The binder covered a patch of β-sheet and adjoining loops on an ATP-binding protein from Streptomyces. The patch combined alanine, leucine, valine and tryptophan side chains with polar and charged ones, including several arginines. The structures and binding effects described here, however reasonable they look, were computed and not measured.

Target sequence: MLVRNRRSANWSLEAAVWSPKKACSNVVRQLHDWGYREADQAAGDLTEALVRATVADGGRRVSLHLADQNRQALIVALSHRPGLAVADTAVLAELTSLGAVSCGTDTAEDGRRIWAVLDL

Starting nanobody (VHH): QVQLQESGGGLVQAGGSLRLSCAASGQTDDLVEMGWFRQAPGKEREFVALILLDLGMTYYADSVQGRFTISRDNAETTVYLQMNSLKPEDTAVYYCAASLLWVFDDAEKYDYWGQGTQVTVSS

Predicted complex (target, then binder):
């Protein structure tokens, strides 16, 4: 096996009304640090939508993950609200309209996940 | 190029367990995800499980949630599918797949496929 540099970042945020904007700033700054400067609007908009929906799930925290490889970004938000029985998929149409080339949602043991993939 | 080789399939009684392995070789450093799909006779190929290699996150089809576990070894070139509480409807050829892009359960977009390994669950 060959060891390669893989670029990823993660944040833990309170589930608060200011968290979507904070998350947007974090993701855009990280993409700039990785050398991507033309994705600010799309990455910011996707992150805000992901985190806003995740905050609405009602947990106390949001986990946010960002990964970069092969000129794509993956953004994942986790609500930390276990036992959420009702799948709310309304956000998926919004993510597509904001430029996600792929997106989805599922329920993990520790909460609901929402993810979006963006071409860089 | 990447080559995938599955192993561990076989015949097992209902309620039993099997562990499938998928060894990846070649230019594996650009892979972002690996997963398992299955195809029963006369049916379309369906998603079973995947793992995101960078993040370690796992995703499962509803039909296997809680019964199957996908994992990888420390070298991250071999992925496993632990299948517990097997049912006759789990009978299928199981395929390992790998991708250079995050495509999740979209089988048509996976870049590399193994030859498949037969799993047969008898009642």
């Amino acid at each position: 096996m060959l060891v390669r540099n893989r670029r990823s970042a993660n944040w833990s945020l309170e589930a608060a009304v200011w968290s979507p904007k904070k998350a947007c700033s974090n993701v855009v700054r990280q993409l700039h640090d990785w050398g991507y400067r033309e994705a600010d609007q799309a990455a910011g908009d996707l992150t805000e939508a992901l985190v806003r929906a995740t905050v609405a799930d009602g947990g106390r925290r949001v986990s946010l993950h960002l990964a970069d490889q092969n000129r794509q970004a993956l953004i994942v938000a986790l609500s930390h609200r276990p036992g959420l029985a009702v799948a709310d998929t309304a956000v998926l149409a919004e993510l597509t309209s904001l430029g996600a080339v792929s997106c989805g949602t599922d329920t993990a043991e520790d909460g609901r996940r929402i993810w979006a993939v963006l071409d860089l | 190029q990447v080559q995938l080789q599955e192993s561990g399939g076989g015949l097992v009684q209902a309620g039993g367990s099997l562990r499938l392995s998928c060894a990846a070789s070649g230019q594996t450093d650009d892979l972002v995800e690996m997963g398992w799909f299955r195809q029963a006779p006369g049916k379309e190929r369906e998603f079973v499980a995947l793992i995101l290699l960078d993040l370690g996150m796992t995703y499962y089809a509803d039909s296997v949630q809680g019964r199957f576990t996908i994992s990888r070894d420390n070298a991250e070139t071999t992925v496993y599918l632990q299948m517990n509480s097997l049912k006759p409807e789990d009978t299928a050829v199981y395929y390992c797949a790998a991708s250079l892009l995050w495509v999740f359960d979209d089988a048509e977009k996976y870049d590399y496929w193994g030859q498949g390994t037969q799993v047969t669950v008898s009642s």

Residues are numbered sequentially along each chain, not by an antibody scheme. At the start, the binder's CDR1 made backbone hydrogen bonds to target R6, Q69 and N70. CDR2 reached from target R6 across H65, A67 and V76 to D106, R113 and W115, while CDR3 lay over the target stretch from A67 to L74 and touched W115. Each mutant was built on, and compared with, the current lead, initially this design.

The first mutation, L101K, replaced a CDR3 leucine that rested against target Q72. The mutant ranked better and became the current lead. The lysine kept that contact, and its long chain and charged tip may suit a polar neighbour better than leucine does. Contacts also shifted elsewhere: binder D54 gained a hydrogen bond to target Q69, while binder D30 lost one.

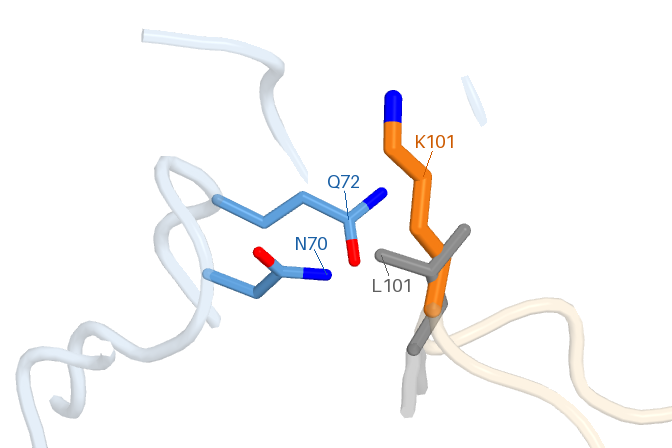
L101K near target N70 and Q72, with the old side chain gray, the new one orange and target residues blue. Here and below, any dashes link polar atoms that lie close in one sampled model; the description keeps to bonds found in a majority of the models.

V32T, L55I and S99A were made together. Binder V32 had touched target Q69 and binder L55 target A67, while S99 had no steady partner. The modelled interaction got far weaker. T32 still met target Q69, but I55 only skimmed target H65, A67, L74 and V76. Branching nearer the backbone may have spoiled the fit, though no mutation was tested separately.

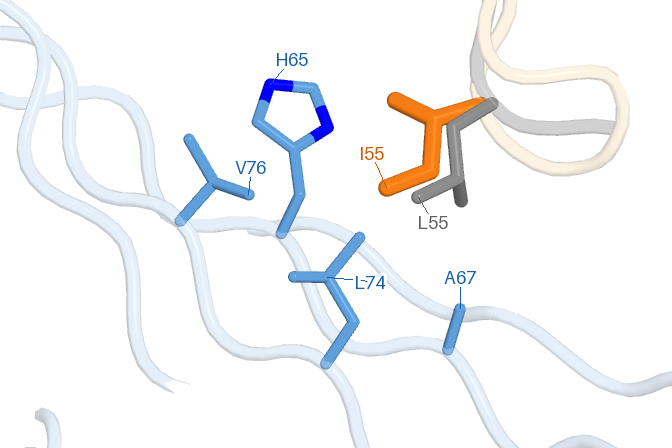
L55I by target H65, A67, L74 and V76, with the old binder laid onto the new pose.

D29F put an aromatic ring on a CDR1 residue whose backbone hydrogen-bonded to target R4 and R6. This mutant ranked lower. The ring lay against R4 and the backbone bond to R6 survived, but neighbouring binder D30 lost its salt bridge to R4. The new packing perhaps did not repay the loss of charge attraction beside these arginines.

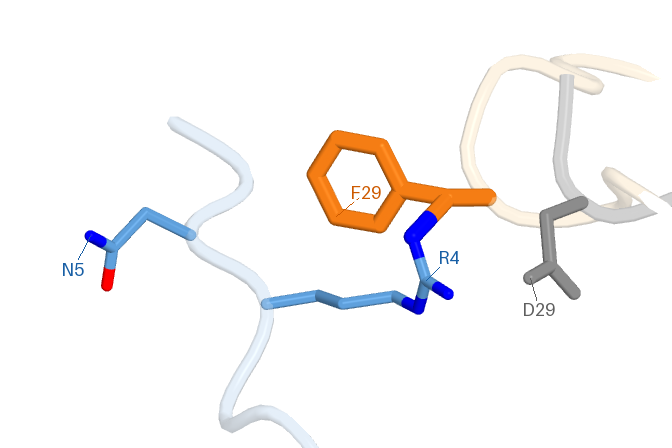
D29F with target R4 and N5.

D29F was then combined with D54E and D105Y. Besides D29's backbone bonds, binder D54 had a salt bridge to target R6 and a hydrogen bond to Q69; D105 had no steady contact. The combination came out ahead in the prediction, and all three mutations were carried forward. F29 lay against target R4 and R6, the longer E54 reached along target R6, R7 and S8 and hydrogen-bonded to S8, and Y105 met target W115. Since D29F alone had ranked lower, the gain probably depended on one or both of its companions.

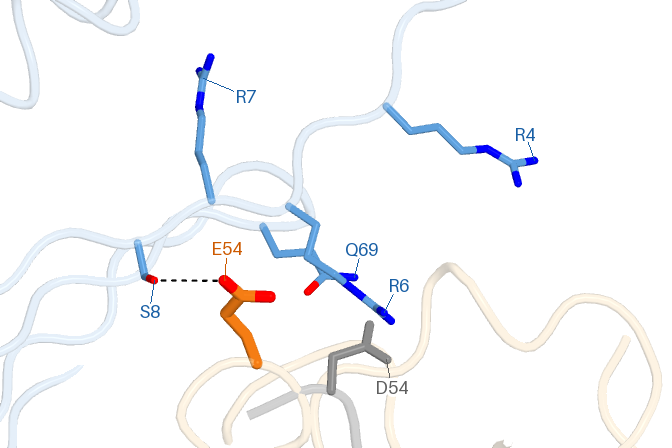
D54E among target R4, R6, R7, S8 and Q69.

W102F changed the CDR3 tryptophan that spanned target A67, D68, Q69, Q72, A73, L74 and V117. The mutant was predicted to bind far more weakly. Phenylalanine retained a backbone hydrogen bond to target Q72 but no longer reached A67, D68 or A73, suggesting that a single ring was too small for this surface.

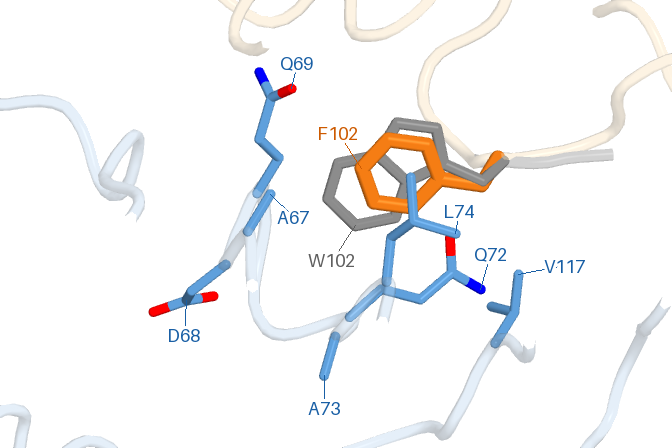
W102F with target A67, D68, Q69, Q72, A73, L74 and V117.

Nearby, F104L replaced a ring that sat against target L74 and W115. It ranked far worse. Leucine held on to W115 but lost L74, so the broader phenylalanine was probably needed to bridge these hydrophobic target side chains.

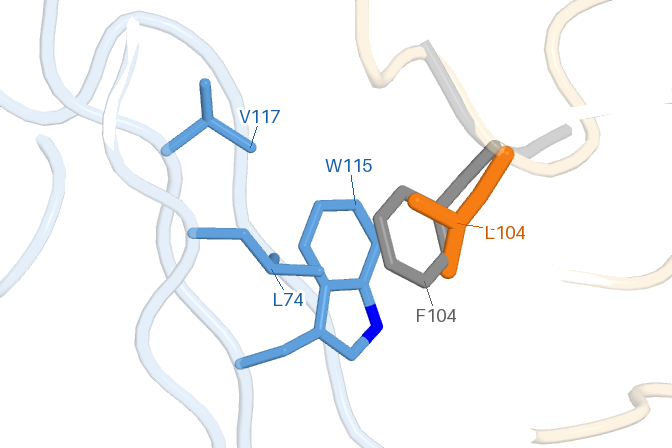
F104L beside target L74, W115 and V117.

K101H exchanged the binder lysine lying along target Q72 for histidine. The ranking was essentially unchanged, and the current lead kept its lysine. Histidine also touched Q72, although binder W102 lost its backbone bond to that residue. Another sizeable polar side chain could apparently serve here.

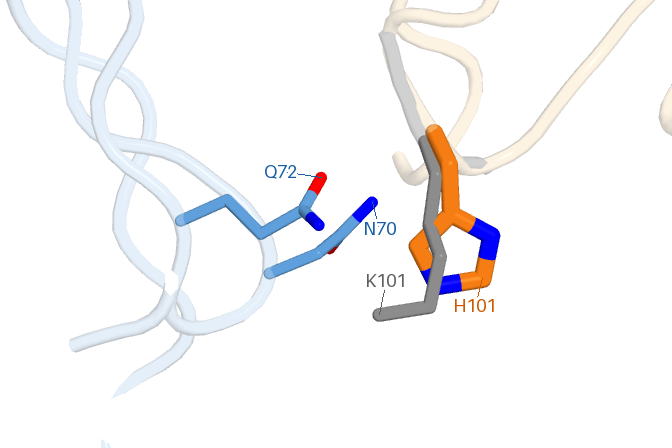
K101H near target N70 and Q72.

L31I altered a CDR1 residue that engaged target R6 and Q69 through its backbone. The prediction came out about level, and leucine stayed. Isoleucine only grazed those residues, and binder D30 lost its backbone bond to Q69, which suggested some tolerance in this part of the loop.

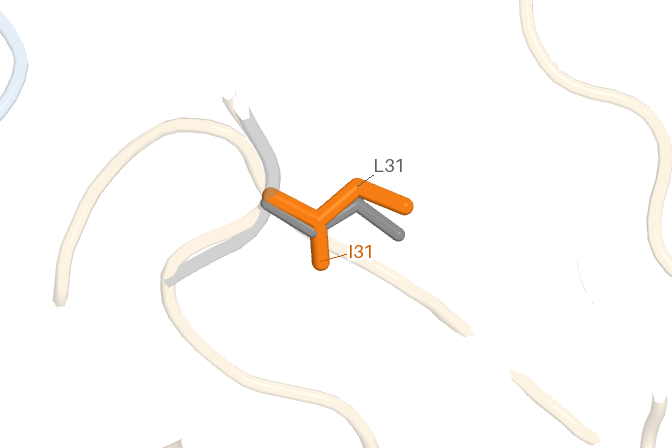
L31I, with no target residue close enough to be drawn.

The next mutant combined L52F, L55F and Y105G. Binder L52 had brushed target L74, L55 had touched target A67, and Y105 target W115. It fell far behind in the prediction. F52 met target L74 and W115, F55 met target H65, L74 and V76, and G105 had no steady contact, while CDR1 lost contacts with target R6, Q69 and N70. The added bulk may have displaced CDR1, or glycine may have loosened CDR3; the effects could not be separated.

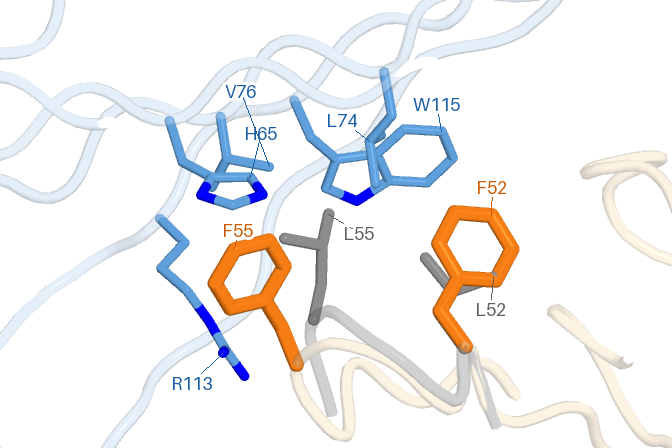
L55F and L52F by target H65, L74, V76, R113 and W115, with the old binder laid onto the new pose.

Y59D put an acid in place of the CDR2 tyrosine that lay against target D106, R113 and W115. The modelled interaction became much weaker. Of those partners, aspartate kept only D106, which brought like charges together. Repulsion and the loss of ring packing probably both contributed.

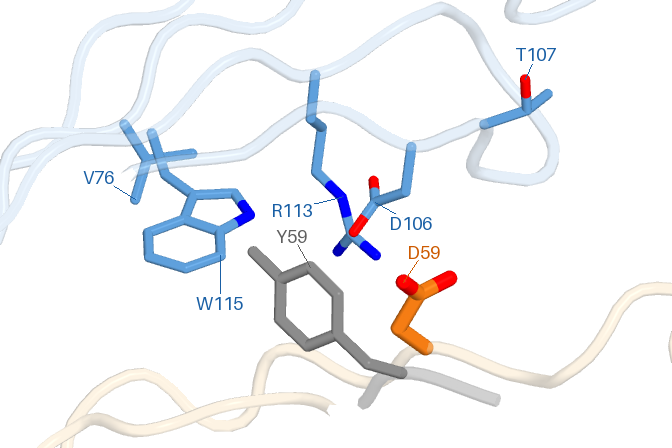
Y59D among target V76, D106, T107, R113 and W115.

F29T, M57T and W102I changed all three CDRs. Binder F29 had touched target R4 and R6, M57 target H65 and V76, and W102 the broad patch around target A67 and L74. The mutant ranked far lower, and no reliable binding arrangement emerged, so its contacts could not be read. Shrinking three contact residues at once plausibly removed too much packing.

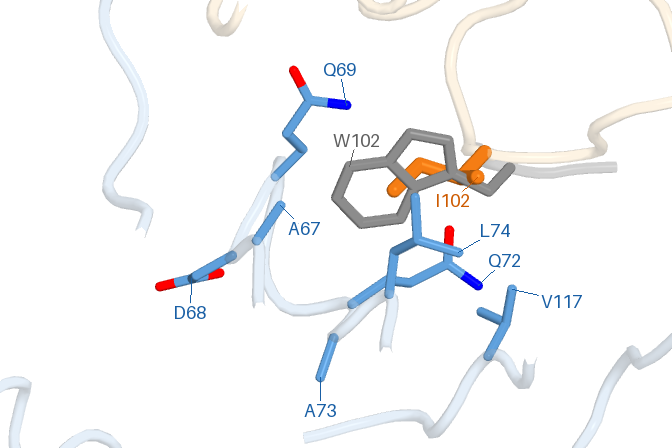
W102I with target A67, D68, Q69, Q72, A73, L74 and V117.

W102Y was paired with the reversions E54D and Y105D, altering the same tryptophan along with the residues that touched target R6 to S8 and W115. Predicted binding was far weaker. Y102 touched only target Q72, L74 and V117, D54 touched only target R6, and D105 had no steady partner. Every site lost reach, so none could be blamed alone.

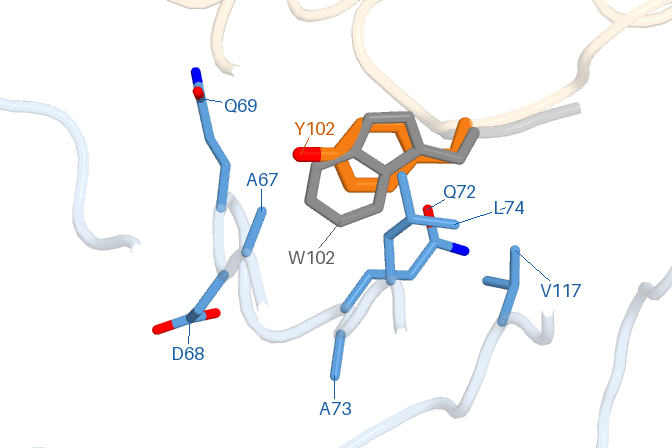
W102Y with target A67, D68, Q69, Q72, A73, L74 and V117.

W102Y also appeared with F29D and M57L, at binder positions that touched target R4 and R6, and target H65 and V76, respectively. This mutant ranked far worse. L57 preserved methionine's partners, D29 kept just a backbone bond to target R6, and Y102 again missed target A67, D68, Q69 and A73. Given the W102F result, losing tryptophan was a likely cause, though not an isolated one.

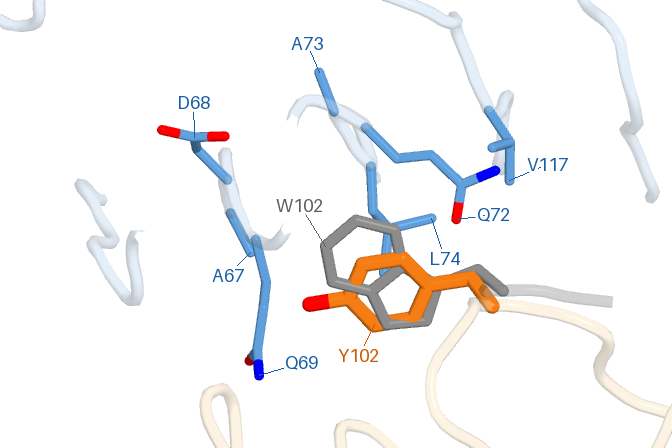
W102Y in this mutant, with target A67, D68, Q69, Q72, A73, L74 and V117.

L31H, L52I and Y59R came together. Binder L31 had backbone bonds to target R6 and Q69, L52 grazed target L74, and Y59 covered target D106, R113 and W115. The mutant came out far behind in the prediction. The binder shifted on the target, all three new residues made only glancing contact, and binder D30 lost its salt bridge to target R4. Arginine may have been a poor substitute for a flat ring beside target R113, although the other mutations could also have mattered.

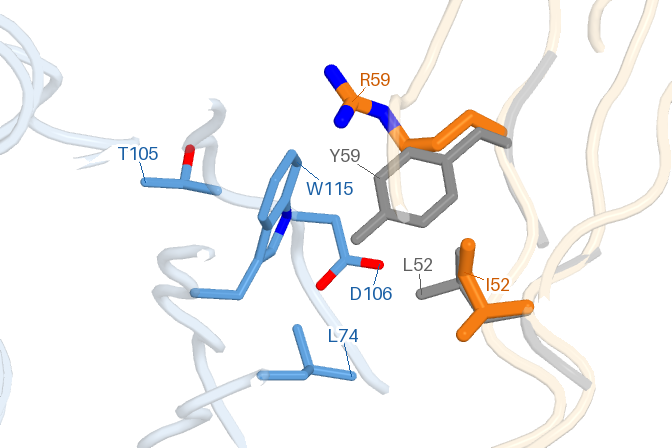
Y59R and L52I by target L74, T105, D106 and W115, with the old binder laid onto the new pose.

E33M replaced a CDR1 glutamate that had no steady contact with the target. The mutant was predicted to bind more tightly and became the current lead. Methionine made no steady contact either, but target R6 gained a backbone hydrogen bond with binder L53 and a salt bridge with binder framework residue E76. The effect was presumably indirect, perhaps through the way the loops settled.

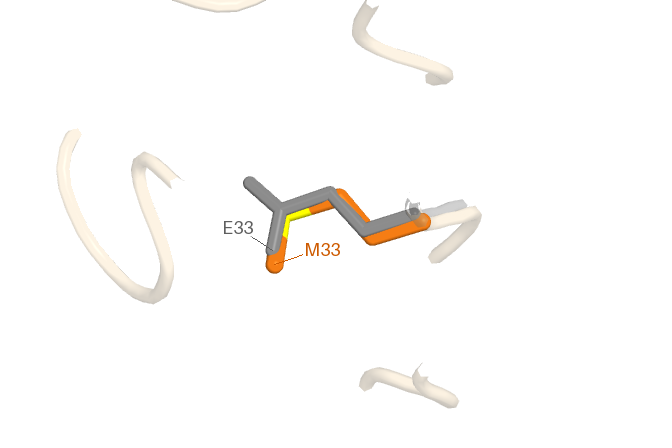
E33M, with no target residue close enough to be drawn.

K101S shortened the binder side chain running along target Q72. It ranked far lower. Serine hardly reached Q72, and contacts from binder F29 and L53 to target R6 also disappeared. Leucine, lysine and histidine had all rested against Q72, so polarity without sufficient length seemed inadequate.

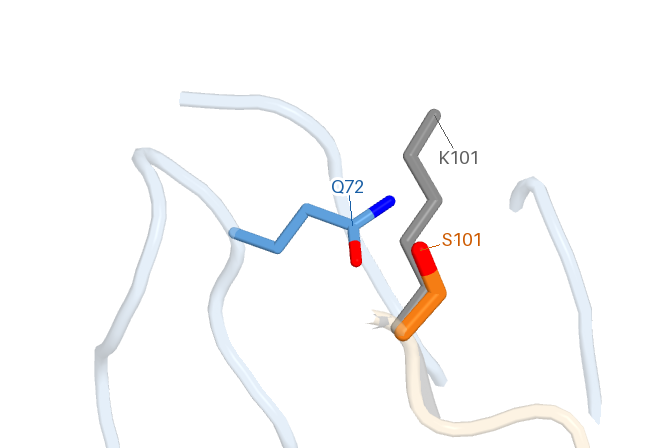
K101S beside target Q72.

Y105L replaced a CDR3 tyrosine that, in the current lead, only brushed target D106 and W115. The modelled interaction got much weaker. Leucine found no steady partner, binder L53 lost its bond to target R6, and binder E54 lost its packing against target S8. The tyrosine's light contacts did not readily explain so large a drop.

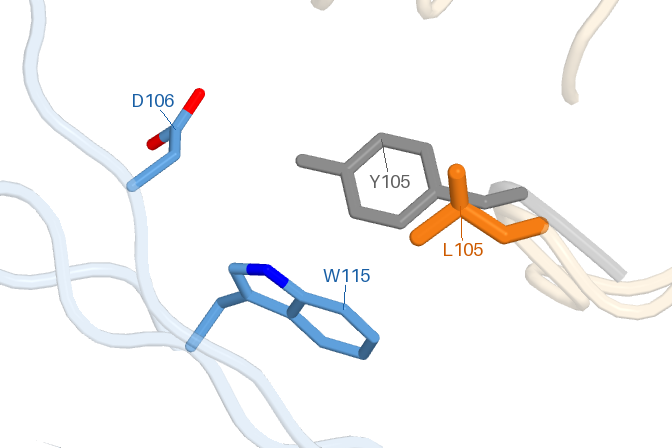
Y105L near target D106 and W115.

F29Q swapped the CDR1 ring lying against target R4 and R6 for an amide. The mutant ranked worse. Glutamine retained the backbone bond to target Q69 but not the packing, and binder D30 and E54 lost their salt bridges to target R4 and R6, respectively. In this background, the ring may have helped position the arginines.

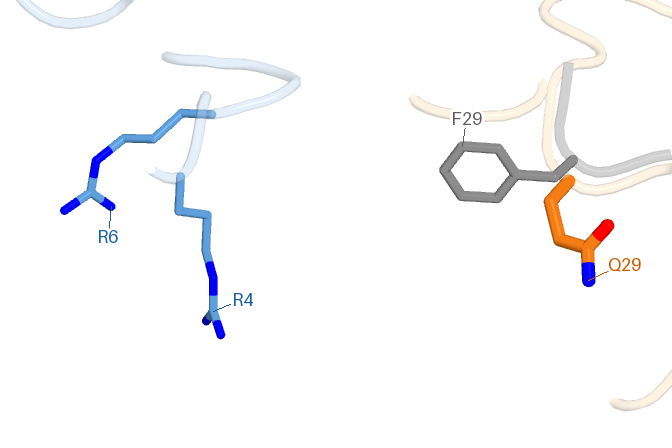
F29Q with target R4 and R6.

The best design overall was the E33M mutant, carrying D29F, E33M, D54E, L101K and D105Y. It ranked far higher than the starting nanobody, and its interface was predicted with confidence.

Final sequence: QVQLQESGGGLVQAGGSLRLSCAASGQTFDLVMMGWFRQAPGKEREFVALILLELGMTYYADSVQGRFTISRDNAETTVYLQMNSLKPEDTAVYYCAASLKWVFYDAEKYDYWGQGTQVTVSS

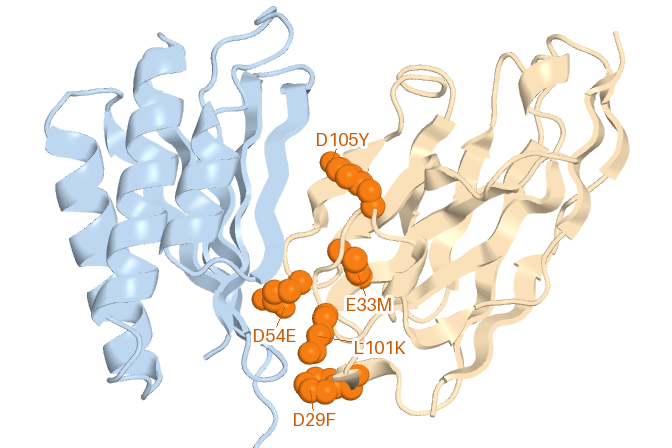
The final complex, with the target pale blue, the binder pale orange and side chains that differ from the start as orange spheres.

Taken together, the predictions favored large aromatic side chains over the target's sheet: binder W102 across target A67 to Q69, Q72 to L74 and V117, binder F104 between target L74 and W115, and binder Y59 against target D106 and R113. Binder position 101 did best with a sizeable polar residue, lysine or histidine, beside target Q72. At the target's arginine-rich edge, the favored arrangement paired binder D30 with R4 and binder E54 and E76 with R6. Binder F29 beat glutamine in that setting, although it had ranked below aspartate when introduced alone. Binder M33 and Y105 were preferred despite little direct contact, while L55 and M57, beside target H65, were changed only in combinations, all of which ranked far lower. The predictions argued against shrinking binder residues 102 or 104, shortening 101 to serine, replacing Y105 with leucine, or placing an acid at position 59 next to target D106.